User: What chemical problem does this site on a bacterial DUF2442 domain-containing protein pose for a nanobody?

Advisor: It mixes aromatic and aliphatic side chains with acidic residues and exposed backbone. A binder has to cover the greasy parts while offering partners to the polar groups it buries. All structures and outcomes here are computed, with each verdict resting on a predicted interface score rather than an experiment.

User: Here are the sequences, numbered sequentially along each chain, without an antibody numbering scheme.

Target: MYWDVVEARVLGTLEFAVTFADGLSGKVKILPTHLYGVFEKLRDPDFFKELRVTDGFVSWPGDIDIAPDAMYREIKSKGTWVLE

Starting nanobody: QVQLVESGGGLVQVGGSLRLSCVVSGSVPSLNIMGWYRQAPGKRREMVADINTHGIRAYAGSVKGRFTISRDNAKKTSYLQMNNVKPEDTGVYYCRLLADRDYWGQGTQVTVSS

Co-folded model of the target and the binder:
């Protein structure tokens, strides 16, 4: 799919860059207010840096991922996606 | 008040597919986690999948690659697509909403037959 992620890298605290299959790129910033319950471990910088691309998804160890379609839409519209 | 209503449970053959839905009624904070949990006879209730308001997802290892959680925020609905089901997927599936407090549905039975 054109919204498949092909590359991702950590930029800093709760922030990463992504490149999609069609060449679109942008940044994602996650505010800590979303990271509770099962997602709380994403707040740990050592865990967050383990970010990788799996089958077109941004993912972390422990079977955590982000579906790329919403991320693609926000980045195409605004250049960045802030998960507030 | 807040109610969670599951639907889509039933009998499914090994290797088959089933889709569960959970509709939330009532007023809840927009920042929340919707999820699916299951309990097999004689076992503890276990997490199957969680999804937050912005679509970050977590899965139990035993279902990753076979089950997909999604949500429609406008309809206040979560979905669990169960593919390639196995006998060990048999159990009561509960919808969960973690928001200002922890809300649970009453559960829907899923039975995988050979």
């Amino acid at each position: 799919m054109y919204w498949d992620v092909v590359e991702a890298r950590v930029l800093g605290t709760l922030e990463f860059a992504v490149t999609f299959a069609d060449g679109l790129s942008g940044k994602v910033k996650i505010l800590p207010t979303h990271l509770y319950g099962v997602f709380e471990k994403l707040r740990d910088p050592d865990f967050f840096k383990e970010l990788r691309v799996t089958d077109g998804f941004v993912s972390w160890p422990g079977d955590i991922d982000i579906a790329p379609d919403a991320m693609y839409r926000e980045i195409k519209s605004k250049g960045t996606w802030v998960l507030e | 008040q807040v109610q969670l209503v599951e639907s889509g449970g039933g009998l499914v053959q090994v290797g088959g597919s089933l889709r569960l839905s959970c509709v939330v009624s009532g007023s809840v904070p927009s920042l929340n986690i919707m999820g699916w949990y299951r309990q097999a006879p004689g076992k503890r209730r276990e997490m199957v999948a969680d999804i937050n308001t912005h679509g970050i997802r977590a899965y139990a290892g035993s279902v990753k690659g076979r089950f997909t959680i999604s949500r429609d925020n406008a309809k206040k609905t979560s979905y669990l697509q169960m593919n390639n089901v196995k006998p060990e997927d048999t159990g009561v599936y509960y919808c969960r909403l973690l928001a200002d407090r922890d809300y649970w549905g009453q559960g829907t039975q899923v039975t995988v037959s050979s």

With this nanobody as the baseline, what does R57L in CDR2 do?

Advisor: It is predicted to impair binding severely. Binder R57 forms a salt bridge and a backbone hydrogen bond with target D65, and lies against D65 and A67. With leucine, no reliable pose emerges. Leucine could still offer its backbone, so the lost charge and reach are the likely cause.

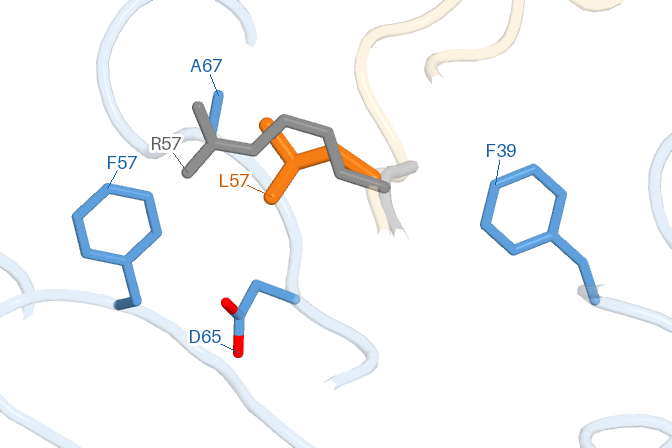
R57L near target F39, F57, D65 and A67, with the old side chain gray, the new one orange and target residues blue. In every panel, a dashed line is a polar contact in that particular model; the description keeps to bonds found in a majority of the models.

User: What about L31N in CDR1?

Advisor: The modelled interaction gets stronger. Leucine only rests against target H34. Asparagine keeps that contact and hydrogen-bonds to H34, Y36 and the backbone of T33, while the backbones of binder residues 31 and 32 also bond to target Y36. A small amide seems to suit this polar edge. L31N joins the baseline.

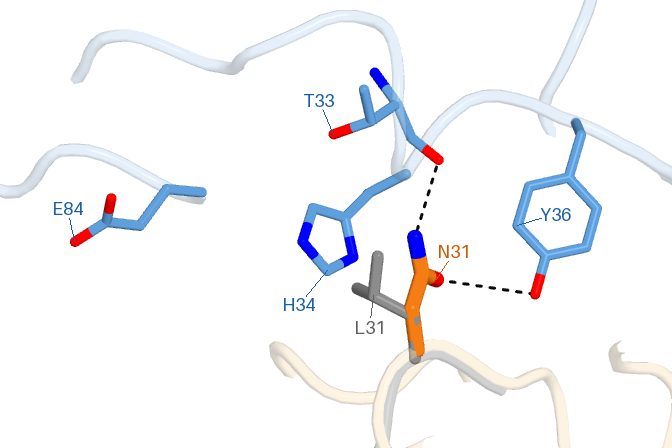
L31N with target T33, H34 and Y36.

User: And I56L+L98E, in CDR2 and CDR3?

Advisor: This mutant is expected to be a stronger binder. Isoleucine touches target F39, I66 and L83; leucine trades L83 for L42 and W60, perhaps fitting the hydrophobic pocket better. Binder E98 lies against target Y36, as L98 does, and adds a backbone hydrogen bond to it. Neither substitution can be credited alone, and both are carried forward.

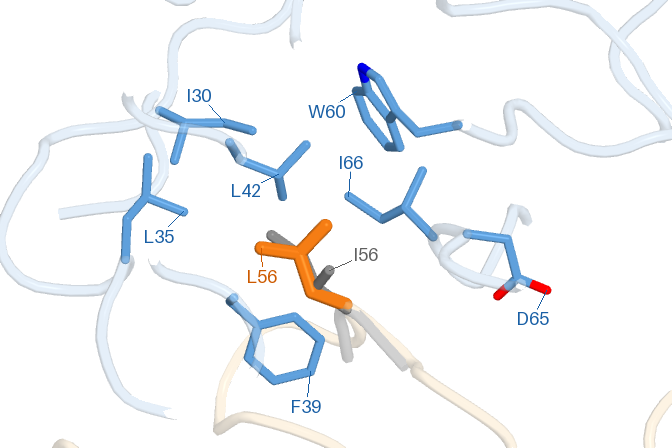
I56L among target F39, L42, W60 and I66.

User: How does G55K+L56P in CDR2 fare?

Advisor: It is far inferior by the score, and the nanobody docks differently. Binder residue 55 loses its backbone hydrogen bond to target A67, and the lysine pairs with target D63 instead. Proline has no consistent contact where leucine fills the pocket. Either substitution could contribute, and the new salt bridge does not compensate.

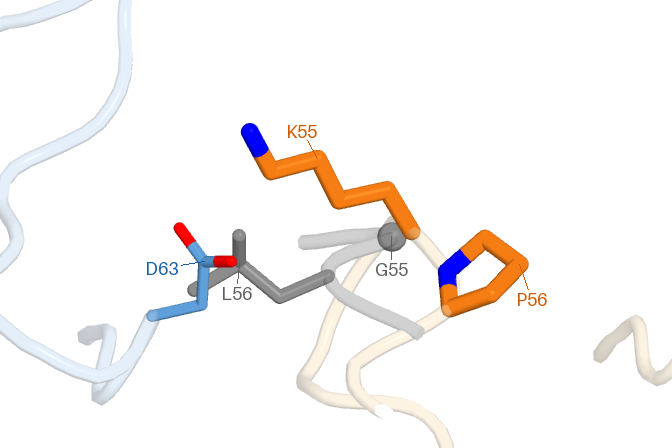
G55K+L56P near target D63, with the old binder laid onto the new pose.

User: What happens with D50Q in CDR2?

Advisor: Predicted binding is essentially unchanged. Both side chains rest against target V38, suggesting that this contact does not need the negative charge. The baseline keeps D50.

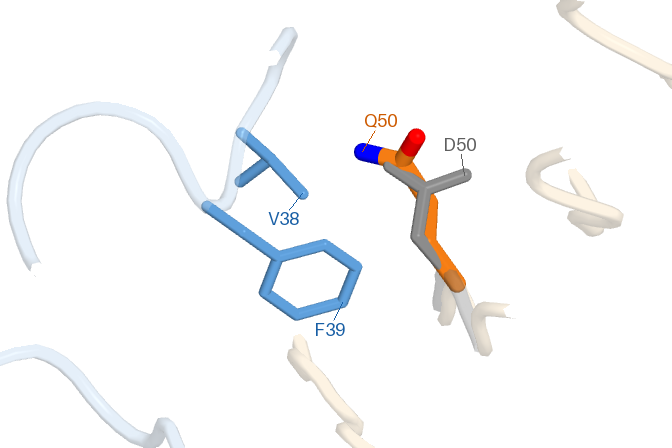
D50Q beside target V38 and F39.

User: And I33D+G55D, in CDR1 and CDR2?

Advisor: The modelled interaction gets much weaker. Binder D33 still touches target Y36 and F39, and binder D55 keeps the backbone bond to target A67 while also lying against it. Binder N31 loses a hydrogen bond to target Y36. Placing carboxylates against nonpolar surfaces is probably costly, though their separate effects are unknown.

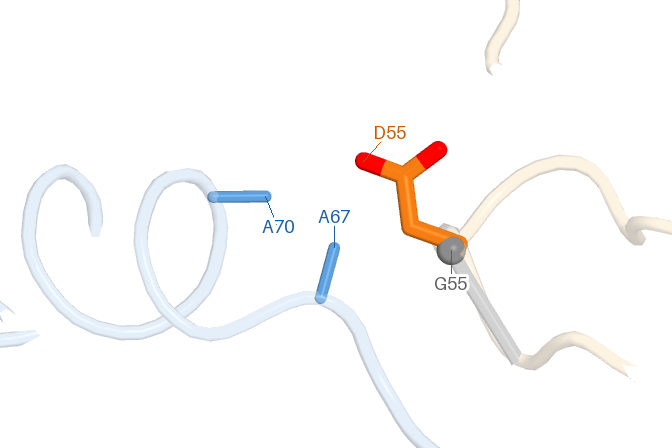
G55D beside target A67 and A70.

User: What does N32M in CDR1 do?

Advisor: It is predicted to impair binding. The backbone of binder N32 hydrogen-bonds to target Y36, whereas methionine only grazes that residue. Binder N31 also loses hydrogen bonds to target H34 and Y36, and binder H54 its bond to the target E84 backbone. Asparagine may help hold the loop in shape.

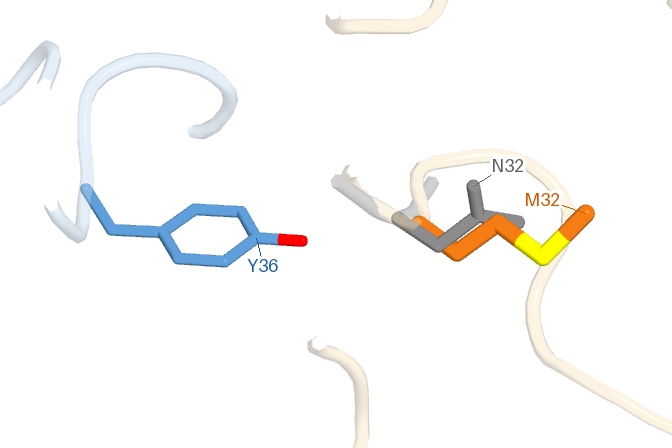
N32M beside target Y36.

User: How about L56T?

Advisor: A far weaker binder is expected. Leucine's contacts with target F39, L42, W60 and I66 give way to an uncertain pose. Threonine is shorter and carries a hydroxyl, so it probably fills this oily pocket poorly.

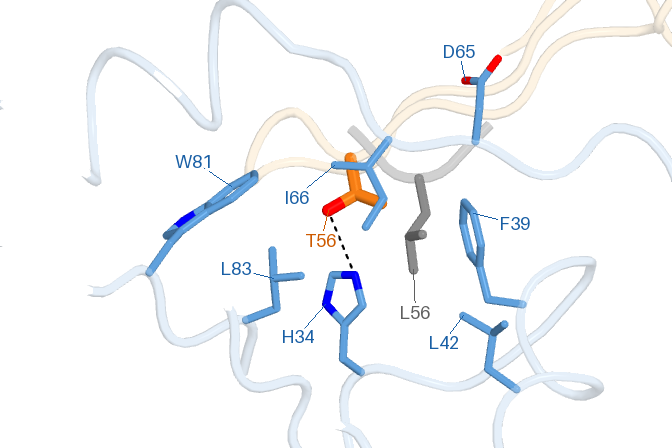
L56T with target F39, L42, I66 and L83.

User: And Y59D in CDR2?

Advisor: This mutant is inferior by the score. The backbone hydrogen bond to target D63 survives, but the new carboxylate sits near target D65. Repulsion between like charges is a plausible explanation.

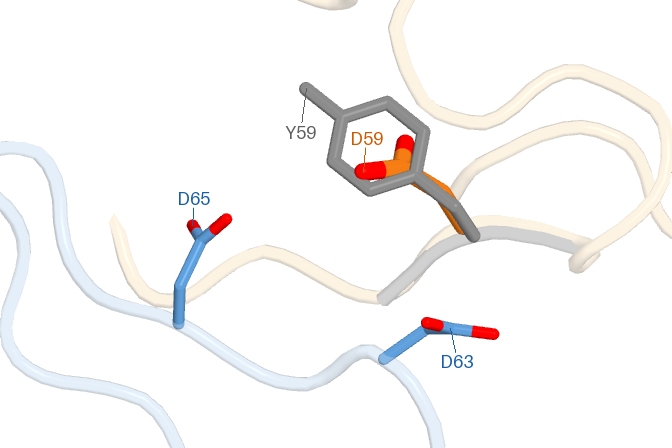
Y59D near target D63 and D65.

User: What is the prediction for L56N?

Advisor: The modelled interaction weakens sharply, with no dependable pose. Asparagine is close to leucine in shape, but brings a polar amide to the pocket of target F39, L42, W60 and I66. Together with threonine, it suggests that this position needs hydrophobic character.

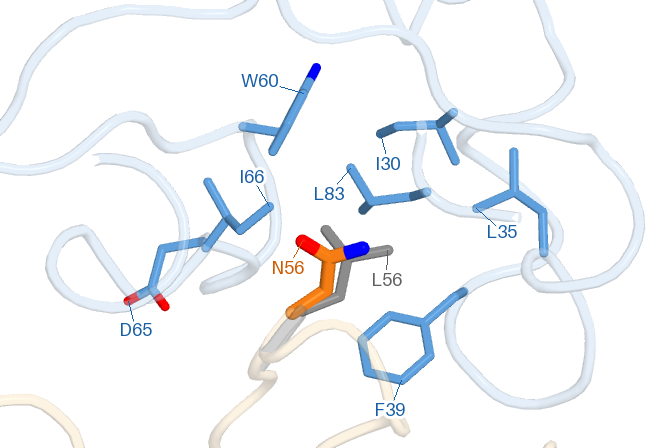
L56N laid onto the baseline pose, near target F39, W60 and I66.

User: What about H54W in CDR2?

Advisor: It is expected to be a weaker binder. Histidine touches target H34, W81 and L83 and hydrogen-bonds to H34 and the E84 backbone. Tryptophan extends the packing to target I30 and I66 but loses both bonds. Binder N31 also loses its contacts with target H34 and a bond to Y36, although binder K64 gains a salt bridge to target D63. The larger ring seems to disturb the polar network.

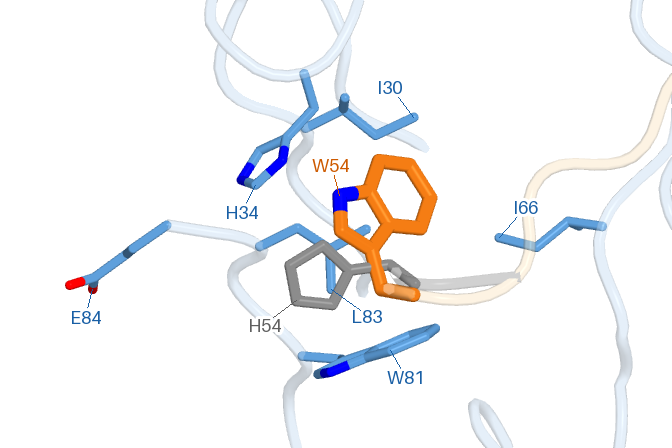
H54W among target I30, H34, I66, W81, L83 and E84.

User: And I51P in CDR2?

Advisor: By the score it is greatly inferior, and the model cannot place the nanobody with confidence. Binder I51 hardly reaches target F39, so direct contacts do not explain this. Proline may distort the strand leading into the CDR2 loop.

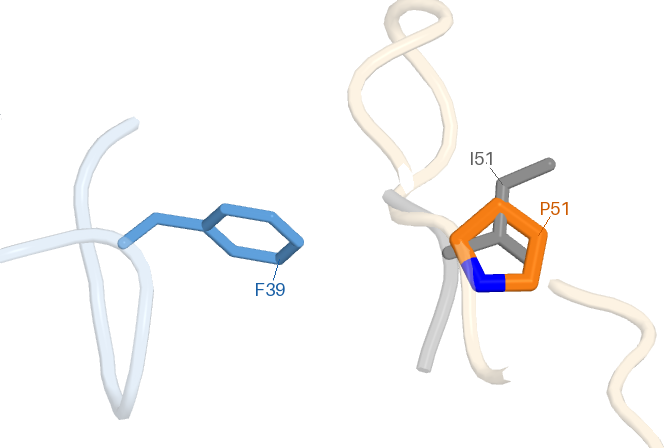
I51P near target F39.

User: How does R57L+A58H in CDR2 turn out?

Advisor: Predicted binding is heavily impaired, and no convincing pose forms. The baseline has binder R57 paired with target D65 and binder A58 tucked against target V38 and F39. Histidine might crowd that space, but R57L alone already has this effect, so A58H cannot be judged.

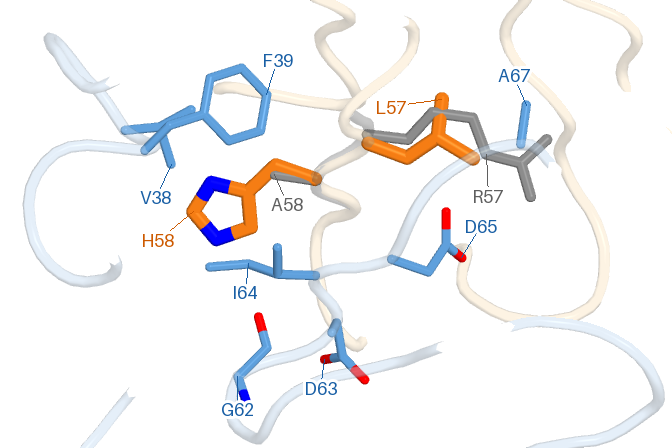
R57L+A58H laid onto the baseline pose, near target V38, F39, D65 and A67.

User: What does N31G do?

Advisor: The modelled interaction gets weaker. Glycine keeps the backbone bond to target Y36 but loses asparagine's side-chain bonds to T33, H34 and Y36. Binder K64 gains a salt bridge to target D63 without making up the difference. Since leucine also trails asparagine here, the amide itself appears to matter.

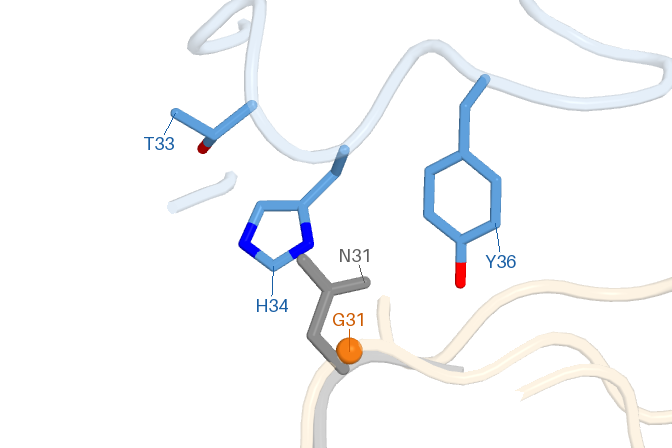
N31G with target T33, H34 and Y36.

User: And N52G+G55K in CDR2?

Advisor: This mutant is expected to bind much more weakly. Binder N52 lies against target F39, which glycine only skims. Lysine keeps the backbone bond to target A67 and adds no contact. Binder N31 loses packing against target H34 and a bond to Y36, and binder H54 loses its bond to target H34. Lost loop support or the added charge could be responsible.

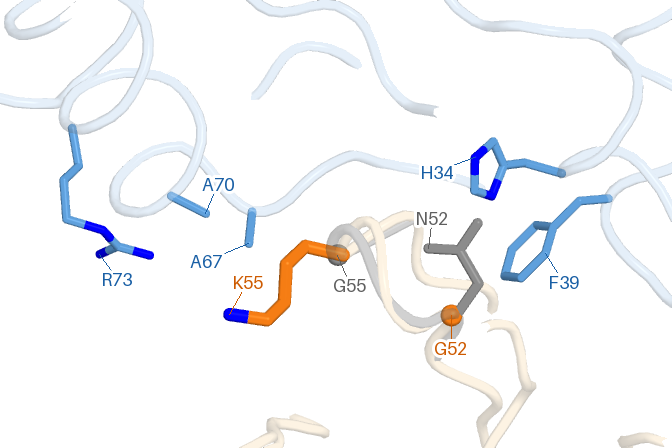
N52G+G55K near target H34, F39, A67 and R73.

User: What about G55F?

Advisor: It is predicted to improve binding. Phenylalanine preserves the backbone bond to target A67 and covers A70 and W81, nonpolar surface that glycine cannot reach. Binder N52 gains a hydrogen bond to the target H34 backbone, while binder H54 loses its bond to the target E84 backbone. The added packing probably outweighs that loss, and G55F joins the baseline.

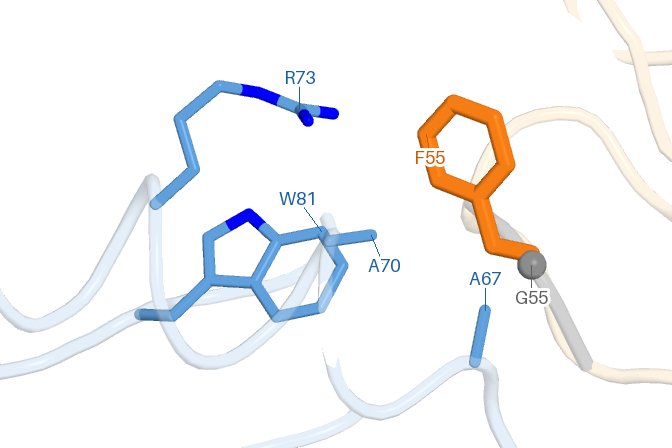
G55F with target A67, A70, R73 and W81.

User: Which design comes out best overall?

Advisor: The one carrying L31N+G55F+I56L+L98E. It is far superior to the start by the score, and its interface is confidently predicted.

Final nanobody: QVQLVESGGGLVQVGGSLRLSCVVSGSVPSNNIMGWYRQAPGKRREMVADINTHFLRAYAGSVKGRFTISRDNAKKTSYLQMNNVKPEDTGVYYCRLEADRDYWGQGTQVTVSS

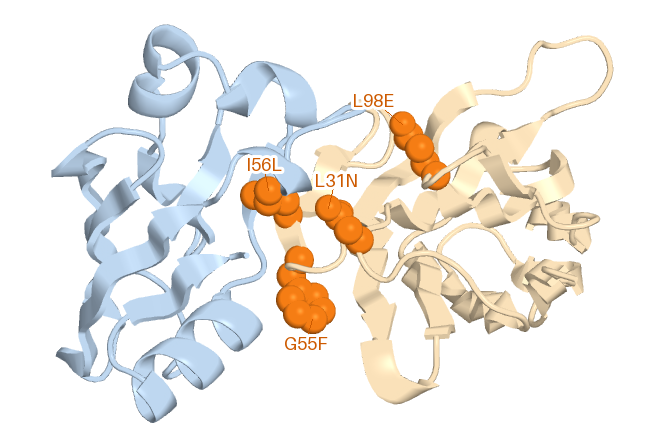
The whole final complex, with the target pale blue, the binder pale orange and side chains that differ from the start as orange spheres.

User: So what does this target want from a binder?

Advisor: The predictions favor an interface carried mainly by CDR2, with backbone hydrogen bonds from binder positions 55, 57 and 59 to target A67, D65 and D63. They favor an aromatic ring at 55 over target A70 and W81, an aliphatic side chain such as leucine at 56 in the pocket of target F39, L42, W60 and I66, and arginine at 57 opposite target D65.

Around target T33, H34 and Y36, they favor compact polar residues: asparagine at binder 31 and 32, and histidine at 54. Binder I33 and E98 lie against target Y36, though neither is tested alone, and position 50 tolerates glutamine.

They disfavor polar side chains at binder 56, leucine at 57, aspartate at 59, tryptophan at 54 and proline at 51. Charges at 33 or 55, glycine at 52 and proline at 56 are also suspect, but the evidence against them comes only from double mutants.